# Varying a minibinder against a Brevibacillus DUF2007 protein

The surface covered by this binder comprised one face of a target helix, the strands beside it and the adjoining loops, with a mix of nonpolar and charged side chains. The target was a DUF2007 domain-containing protein from Brevibacillus, possibly a single domain of it, and the binder was an 89-residue helical minibinder.

Target sequence: MEKSLYFVVSWADAKQYSDALKKLGIEHIIETPEEIPSLVPGELAFVFPSLPVRIYAKVRTLFSHNGKRY

Starting binder sequence: SPEAEAQARRDRRFIREALRELARLFRNAPAPLRRAFREFRREVEGGRPQRAMQVFFYHLSDLAKLPGAERIGLLMIEVIGRAARLARQ

Predicted structure:
Amino acid sequence: MEKSLYFVVSWADAKQYSDALKKLGIEHIIETPEEIPSLVPGELAFVFPSLPVRIYAKVRTLFSHNGKRY
Amino acid sequence: SPEAEAQARRDRRFIREALRELARLFRNAPAPLRRAFREFRREVEGGRPQRAMQVFFYHLSDLAKLPGAERIGLLMIEVIGRAARLARQ
């Protein structure tokens, strides 16, 4: 998977986002501070490829912010 | 490269030591969670960190109830991350 953007969450909240994305049929990878150095311990990143505008809108609504460029 | 090899050695050492500590932390856990840890370990040692993450998420609500849950969660996540770095090589 190409890596284009990511959203940072607490690991304690990560399952709810993973479950929601699976329900929406949106592919993602979950990465750790060892993979994205700007993350601190206890954070996880939901990583996406370049997304069509309609899909990005759903992802942005789910996470409630714009995300970060990978 | 020498730097990449040094990092890989540090990652493998961390994983071994963290899995040993996790085994101690799970020693008195309920049997289903002890089985979950063995599955997690198998996926990590087999070079499948994304599957190890799935095991972690599947059991997250039960893991959160264990004594030392915060330490367990942080160790499992760091093990996954170091295993993922190794798998990229």

Every structure and outcome here was computed, and none was confirmed by experiment.

At the start, the binder's third helix lay against W11, A14, K15 and S18 of the target helix and I30 and L44 of the target strands. Its fourth helix met target W11, T32 and the acidic loop residues E34 and E35. Each mutant was made from, and compared with, the best design so far, called the baseline. All replacements were in the binder.

## 1. L to S at position 60

Binder L60, in the third helix, rested against target W11 and K15. Where it was replaced with serine, predicted affinity slipped, and the starting design remained the baseline.

S60 still met target W11 but no longer reached K15. Binder L63 and A64 gained contact with target W11, as did binder L74 with target P41, while binder Q50 and M53 both let go of target I30. A small polar side chain probably made a poor cover for the tryptophan ring and the lysine's hydrocarbon stem.

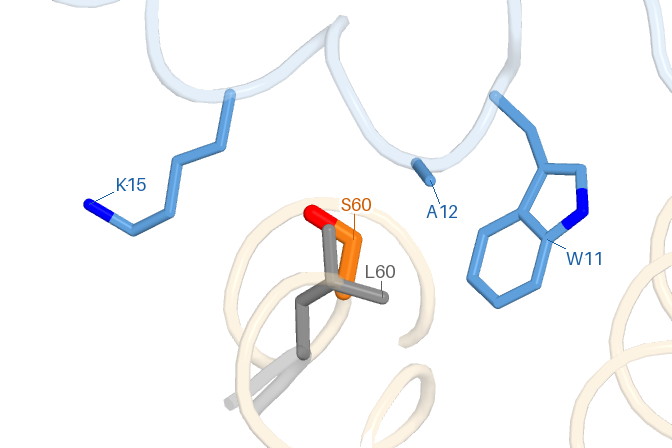
L to S at position 60, with the old side chain in gray, the new one in orange, and target W11, A12 and K15 in blue. Here and below, any dashes link polar atoms that lie close in one sampled model; only those that persist from model to model count as bonds in the text.

## 2. G to T at position 81

Binder G81, in the fourth helix, only grazed target T32, E34 and E35. Predicted binding after its replacement with threonine was far worse than that of the baseline, so glycine stayed.

The mutant could not be placed reliably on the target. Glycine has no side chain, and a branched residue here may have kept the helix from approaching the target loop.

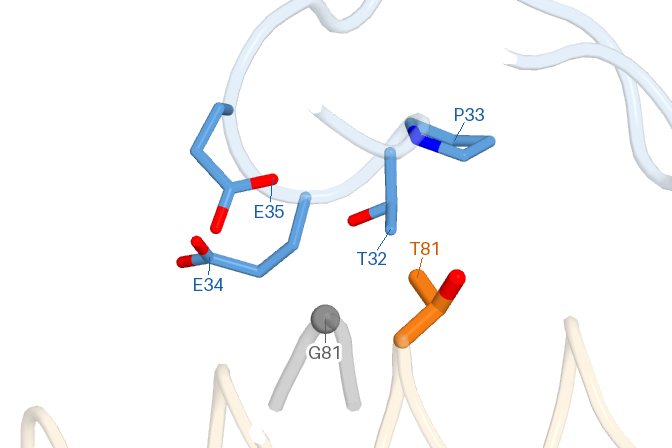
G to T at position 81, beside target T32, P33, E34 and E35.

## 3. L to V at position 60

This mutant put valine in place of the leucine that touched target W11 and K15. Once that replacement was made, binding was expected to increase, and the mutant became the baseline.

V60 kept both partners, so the contacts alone did not explain the gain. Taken with the serine result, it suggested that a shorter side chain suited this position provided it remained nonpolar.

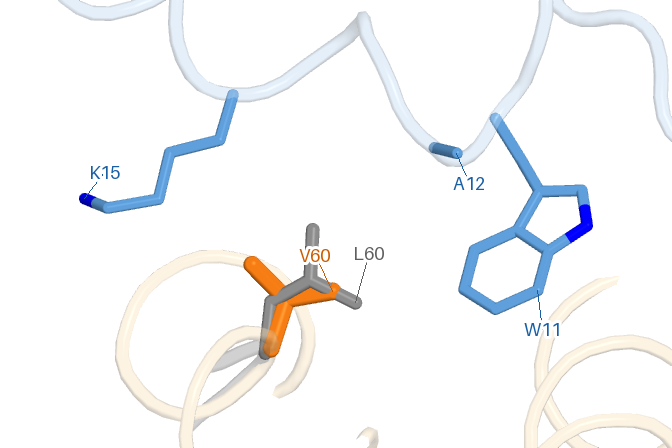
L to V at position 60, with target W11, A12 and K15.

## 4. F to W at position 57 and G to Y at position 73

Binder F57, in the third helix, sat between A14 and S18 of the target helix and I30 and L44 of the target strands. Binder G73, in the fourth helix, brushed target W11. With tryptophan and tyrosine in their respective places, the mutant was expected to bind far more weakly than the baseline and was set aside.

No dependable bound structure emerged. Both replacements added bulk near the target, so crowding was plausible, but neither could be singled out.

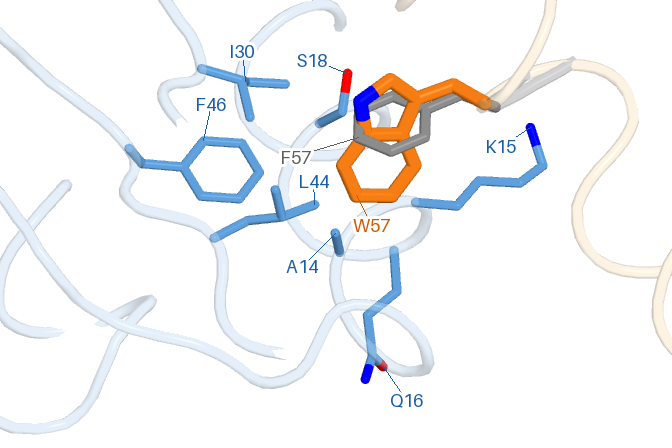
F to W at position 57, overlaid on the earlier design's pose, among target residues including A14, S18, I30 and L44.

## 5. F to Y at position 57

Tyrosine added just a hydroxyl to the ring that lay against target A14, S18, I30 and L44. As a result of this replacement, predicted affinity decreased sharply, and the baseline was kept.

The mutant's position on the target was uncertain. The largely nonpolar pocket probably lacked room for a longer side chain, or a good partner for a buried hydroxyl.

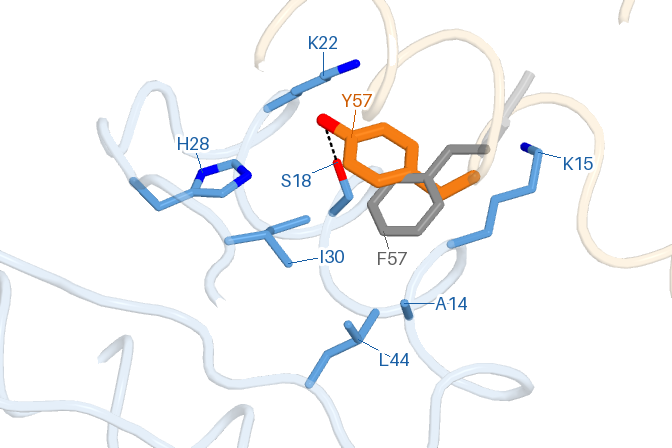
F to Y at position 57, with surrounding target residues including A14, S18, I30 and L44.

## 6. I to V at position 77

Binder I77, in the fourth helix, spanned target W11 and T32. Where it was shortened to valine, computed affinity fell steeply, so isoleucine was retained.

V77 touched target T32 and L44 but not W11. Binder L74 picked up target P41, but binder Q50 lost its hydrogen bond to the target I30 backbone, and binder M53 and A84 parted from target L44 and E35, respectively. The missing carbon seemed to matter both for reaching the tryptophan and for seating the binder as a whole.

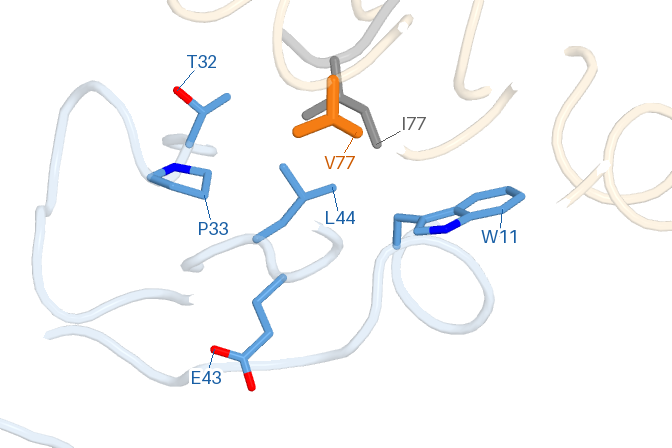
I to V at position 77, near target W11, T32, P33, E43 and L44.

## 7. M to A at position 53

In the baseline, M53 of the binder's third helix lay across target I30 and L44. Modelled binding after its replacement with alanine was much worse, and the mutant was dropped.

There was no trustworthy complex to inspect. Alanine was probably too short to cover the nonpolar strand surface that the long, flexible methionine had reached.

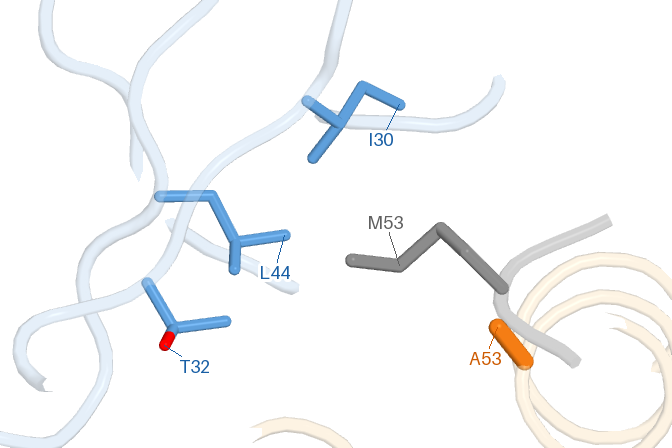
M to A at position 53, facing target I30, T32 and L44.

## 8. Y to D at position 58 and L to I at position 63

Neither Y58 nor L63, both in the binder's third helix, touched the target consistently. Once they became aspartate and isoleucine, respectively, binding was expected to increase relative to the baseline. Both replacements were carried forward alongside V60.

D58 and I63 made no persistent target contact in this mutant either. The contacts therefore left the gain unexplained, and it could be credited only to the pair.

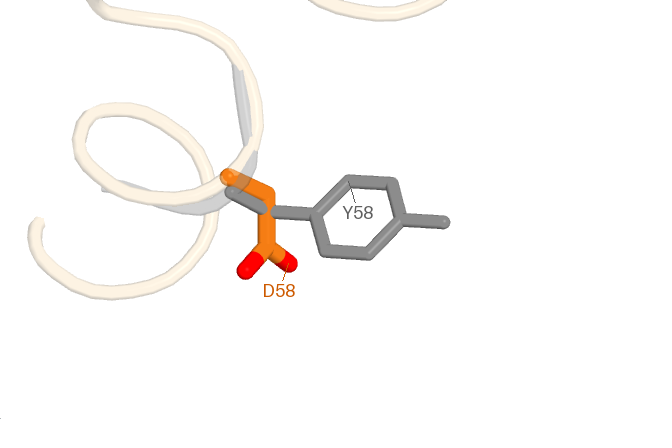
Y to D at position 58, with no target residue near enough to be drawn.

## 9. F to Y at position 57 and R to V at position 88

Binder F57 occupied the pocket formed by target A14, S18, I30 and L44, while binder R88, near the end of the fourth helix, skimmed target E35. The mutant carrying tyrosine and valine at these positions was expected to bind much more weakly than the baseline and was not kept.

It had no well-defined placement on the target. Tyrosine at position 57 had already fared badly alone and could have accounted for the loss, leaving the effect of V88 unknown.

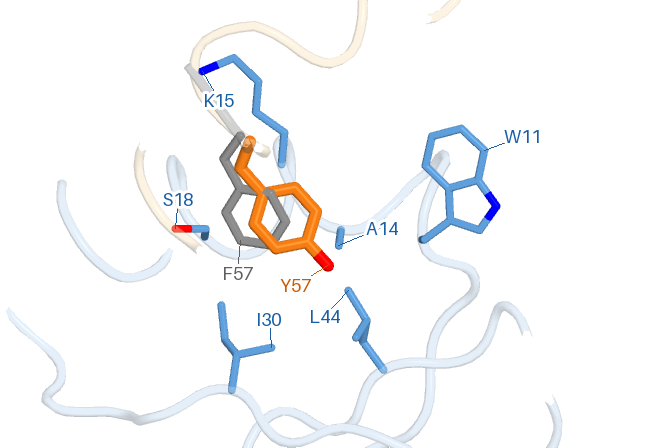
Y in place of F at position 57, overlaid on the earlier design's pose, with target W11, A14, K15, S18, I30 and L44.

## 10. Q to R at position 50

Binder Q50, in the third helix, formed a hydrogen bond to the backbone of target I30. Following its replacement with arginine, predicted affinity held about steady, and the baseline was unchanged.

R50 leaned on target I29 instead. Contact from the long arginine side chain may have roughly repaid the lost hydrogen bond.

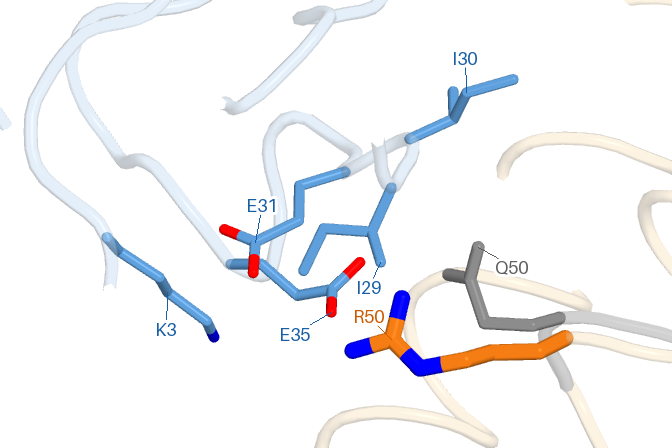
Q to R at position 50, near target K3, I29, I30, E31 and E35.

## 11. Q to V at position 54

Binder Q54, in the third helix, was hydrogen-bonded to target K22. Where valine took its place, modelled affinity slipped, so glutamine stayed.

V54 had no lasting contact with the target. This polar edge of the target helix appeared to favor a side chain with some reach and the ability to form hydrogen bonds, and valine offered neither.

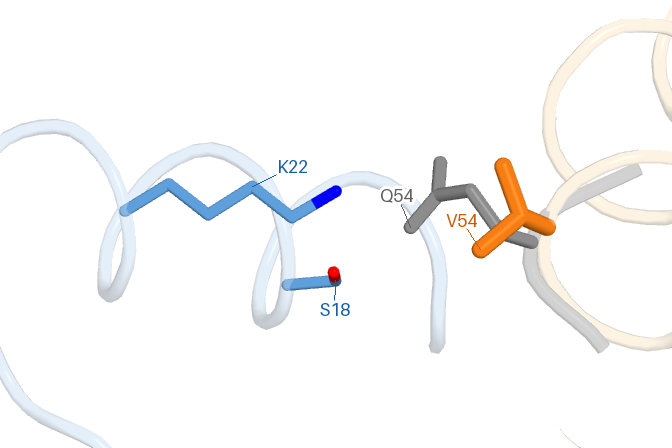
Q to V at position 54, opposite target S18 and K22.

## 12. F to H at position 57 and R to E at position 85

Binder F57 contacted target A14, S18, I30 and L44. Binder R85, in the fourth helix, lay along target E34 and donated a hydrogen bond to its backbone. Predicted binding after their replacement with histidine and glutamate was far worse than that of the baseline, and neither was adopted.

The bound arrangement was unresolved. Histidine brought polarity to a mostly nonpolar pocket, and glutamate brought negative charge toward an acidic loop. Either or both could have been responsible.

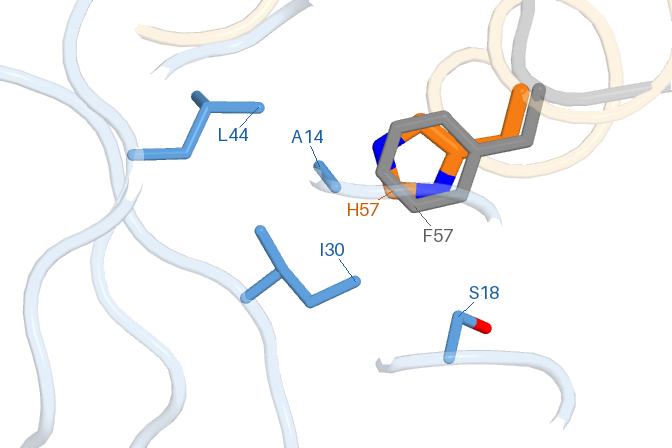
F to H at position 57, overlaid on the earlier design's pose, with target A14, S18, I30 and L44.

## 13. F to V at position 57

Here a small branched side chain replaced the ring that met target A14, S18, I30 and L44. Once valine was in place, binding was expected to increase greatly, and this mutant became the baseline.

V57 touched target A14 and I30. Binder Q54 switched its hydrogen bond from target K22 to S18, and binder V60 gained target A12. Less favorably, binder D58 approached the similarly charged target D19, and binder A84 lost target E35.

Phenylalanine may have been too large for the pocket, with valine letting the third helix settle more comfortably. That reading also fitted the poor results of the mutants bearing other rings here, and it illustrated that touching more residues need not mean fitting better.

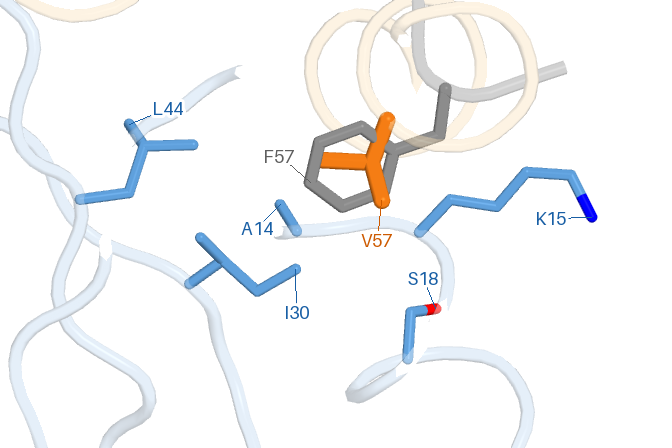
F to V at position 57, with target A14, K15, S18, I30 and L44.

## 14. R to K at position 82 and R to M at position 88

In the binder's fourth helix, R82 and R88 made only glancing contact with target E34 and E35, respectively. With lysine and methionine in their places, computed affinity held roughly level, and the baseline kept both arginines.

K82 formed a salt bridge with target E34, while M88 found no regular partner. A salt bridge exposed to water often adds little, although the two replacements might also have offset each other.

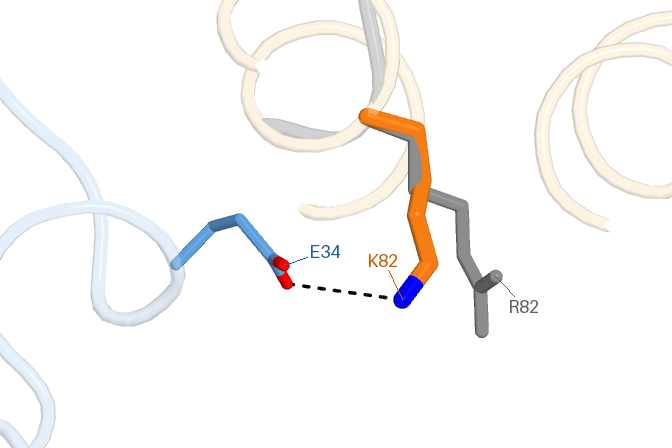
R to K at position 82, beside target E34.

## 15. A to I at position 64

Binder A64, in the third helix, sat against target W11. Where it was enlarged to isoleucine, predicted affinity was essentially preserved, and alanine remained in the baseline.

I64 reached target A12 as well as W11. The position seemed to have room for a larger nonpolar side chain without needing one.

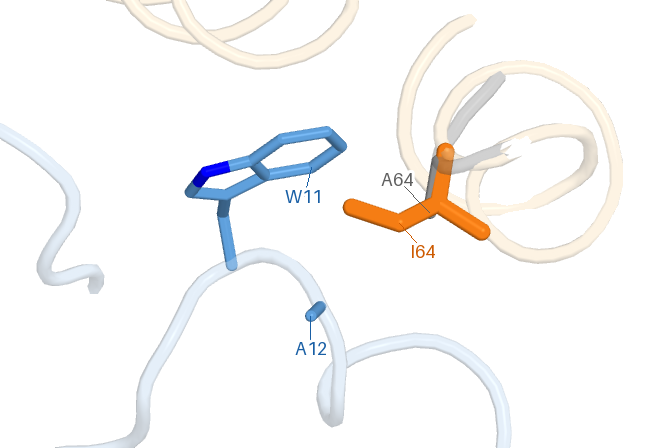
A to I at position 64, next to target W11 and A12.

## 16. F to E at position 56 and E to D at position 78

Binder F56, in the third helix, pressed against target W11, whereas binder E78, in the fourth, had no stable target partner. Predicted binding after their replacement with glutamate and aspartate was worse than that of the baseline, so both were discarded.

E56 only brushed target W11 and L44, D78 remained unengaged, and binder A64 lost its contact with target W11. Poorer covering of the tryptophan was a likely cause, though neither replacement was tested alone.

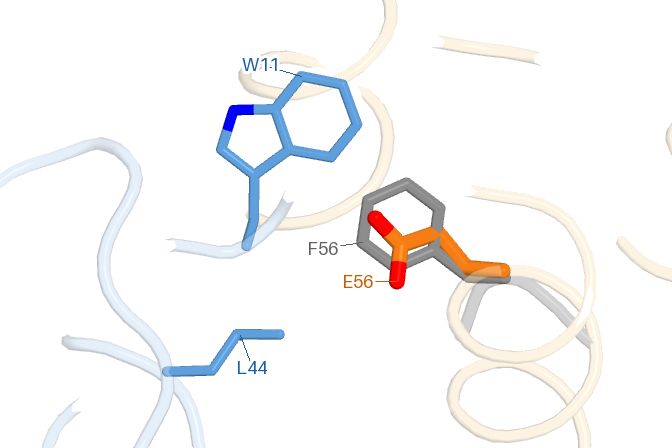
F to E at position 56, with target W11 and L44.

## The final design and what the target favored

The best design was mutant 13, which was predicted to bind far better than the start and had a confidently modelled interface. It carried F to V at position 57, Y to D at position 58, L to V at position 60 and L to I at position 63.

Final binder sequence: SPEAEAQARRDRRFIREALRELARLFRNAPAPLRRAFREFRREVEGGRPQRAMQVFVDHVSDIAKLPGAERIGLLMIEVIGRAARLARQ

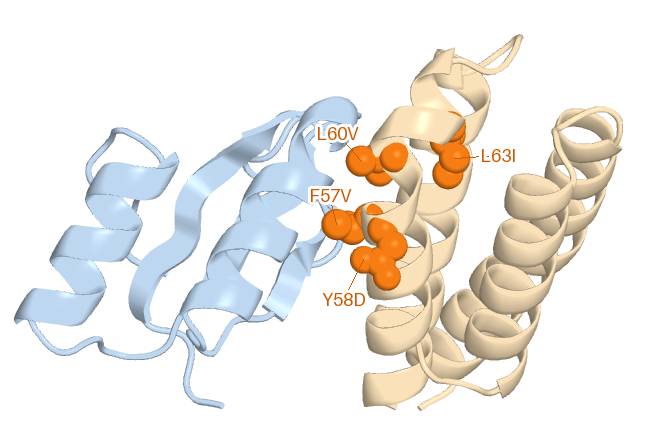
The final complex, with the target in pale blue, the binder in pale orange and the side chains that differ from the start as orange spheres.

The predictions favored a closely fitted nonpolar center. In the final design, binder F56, V60, I63, A64 and I77 surrounded target W11, binder M53 covered target I30 and L44, and binder V57 sat between target A14 and I30. Size preferences were local: valine did best at positions 57 and 60, whereas positions 53 and 77 needed the reach of methionine and isoleucine.

Around that center, the favored design used polar side chains. Binder Q54 formed a hydrogen bond with target S18, and binder Q50 with the target I30 backbone, although arginine served about as well at position 50. Binder R85 and D58 formed salt bridges with target E34 and K22, respectively, but their individual value was never isolated.

The predictions argued against rings at position 57, serine at 60, valine at 54, shortening at 53 or 77, and added bulk at G81. More tentatively, since the evidence came from paired replacements, they also disfavored a large side chain at position 73 and acidic ones at 56 and 85.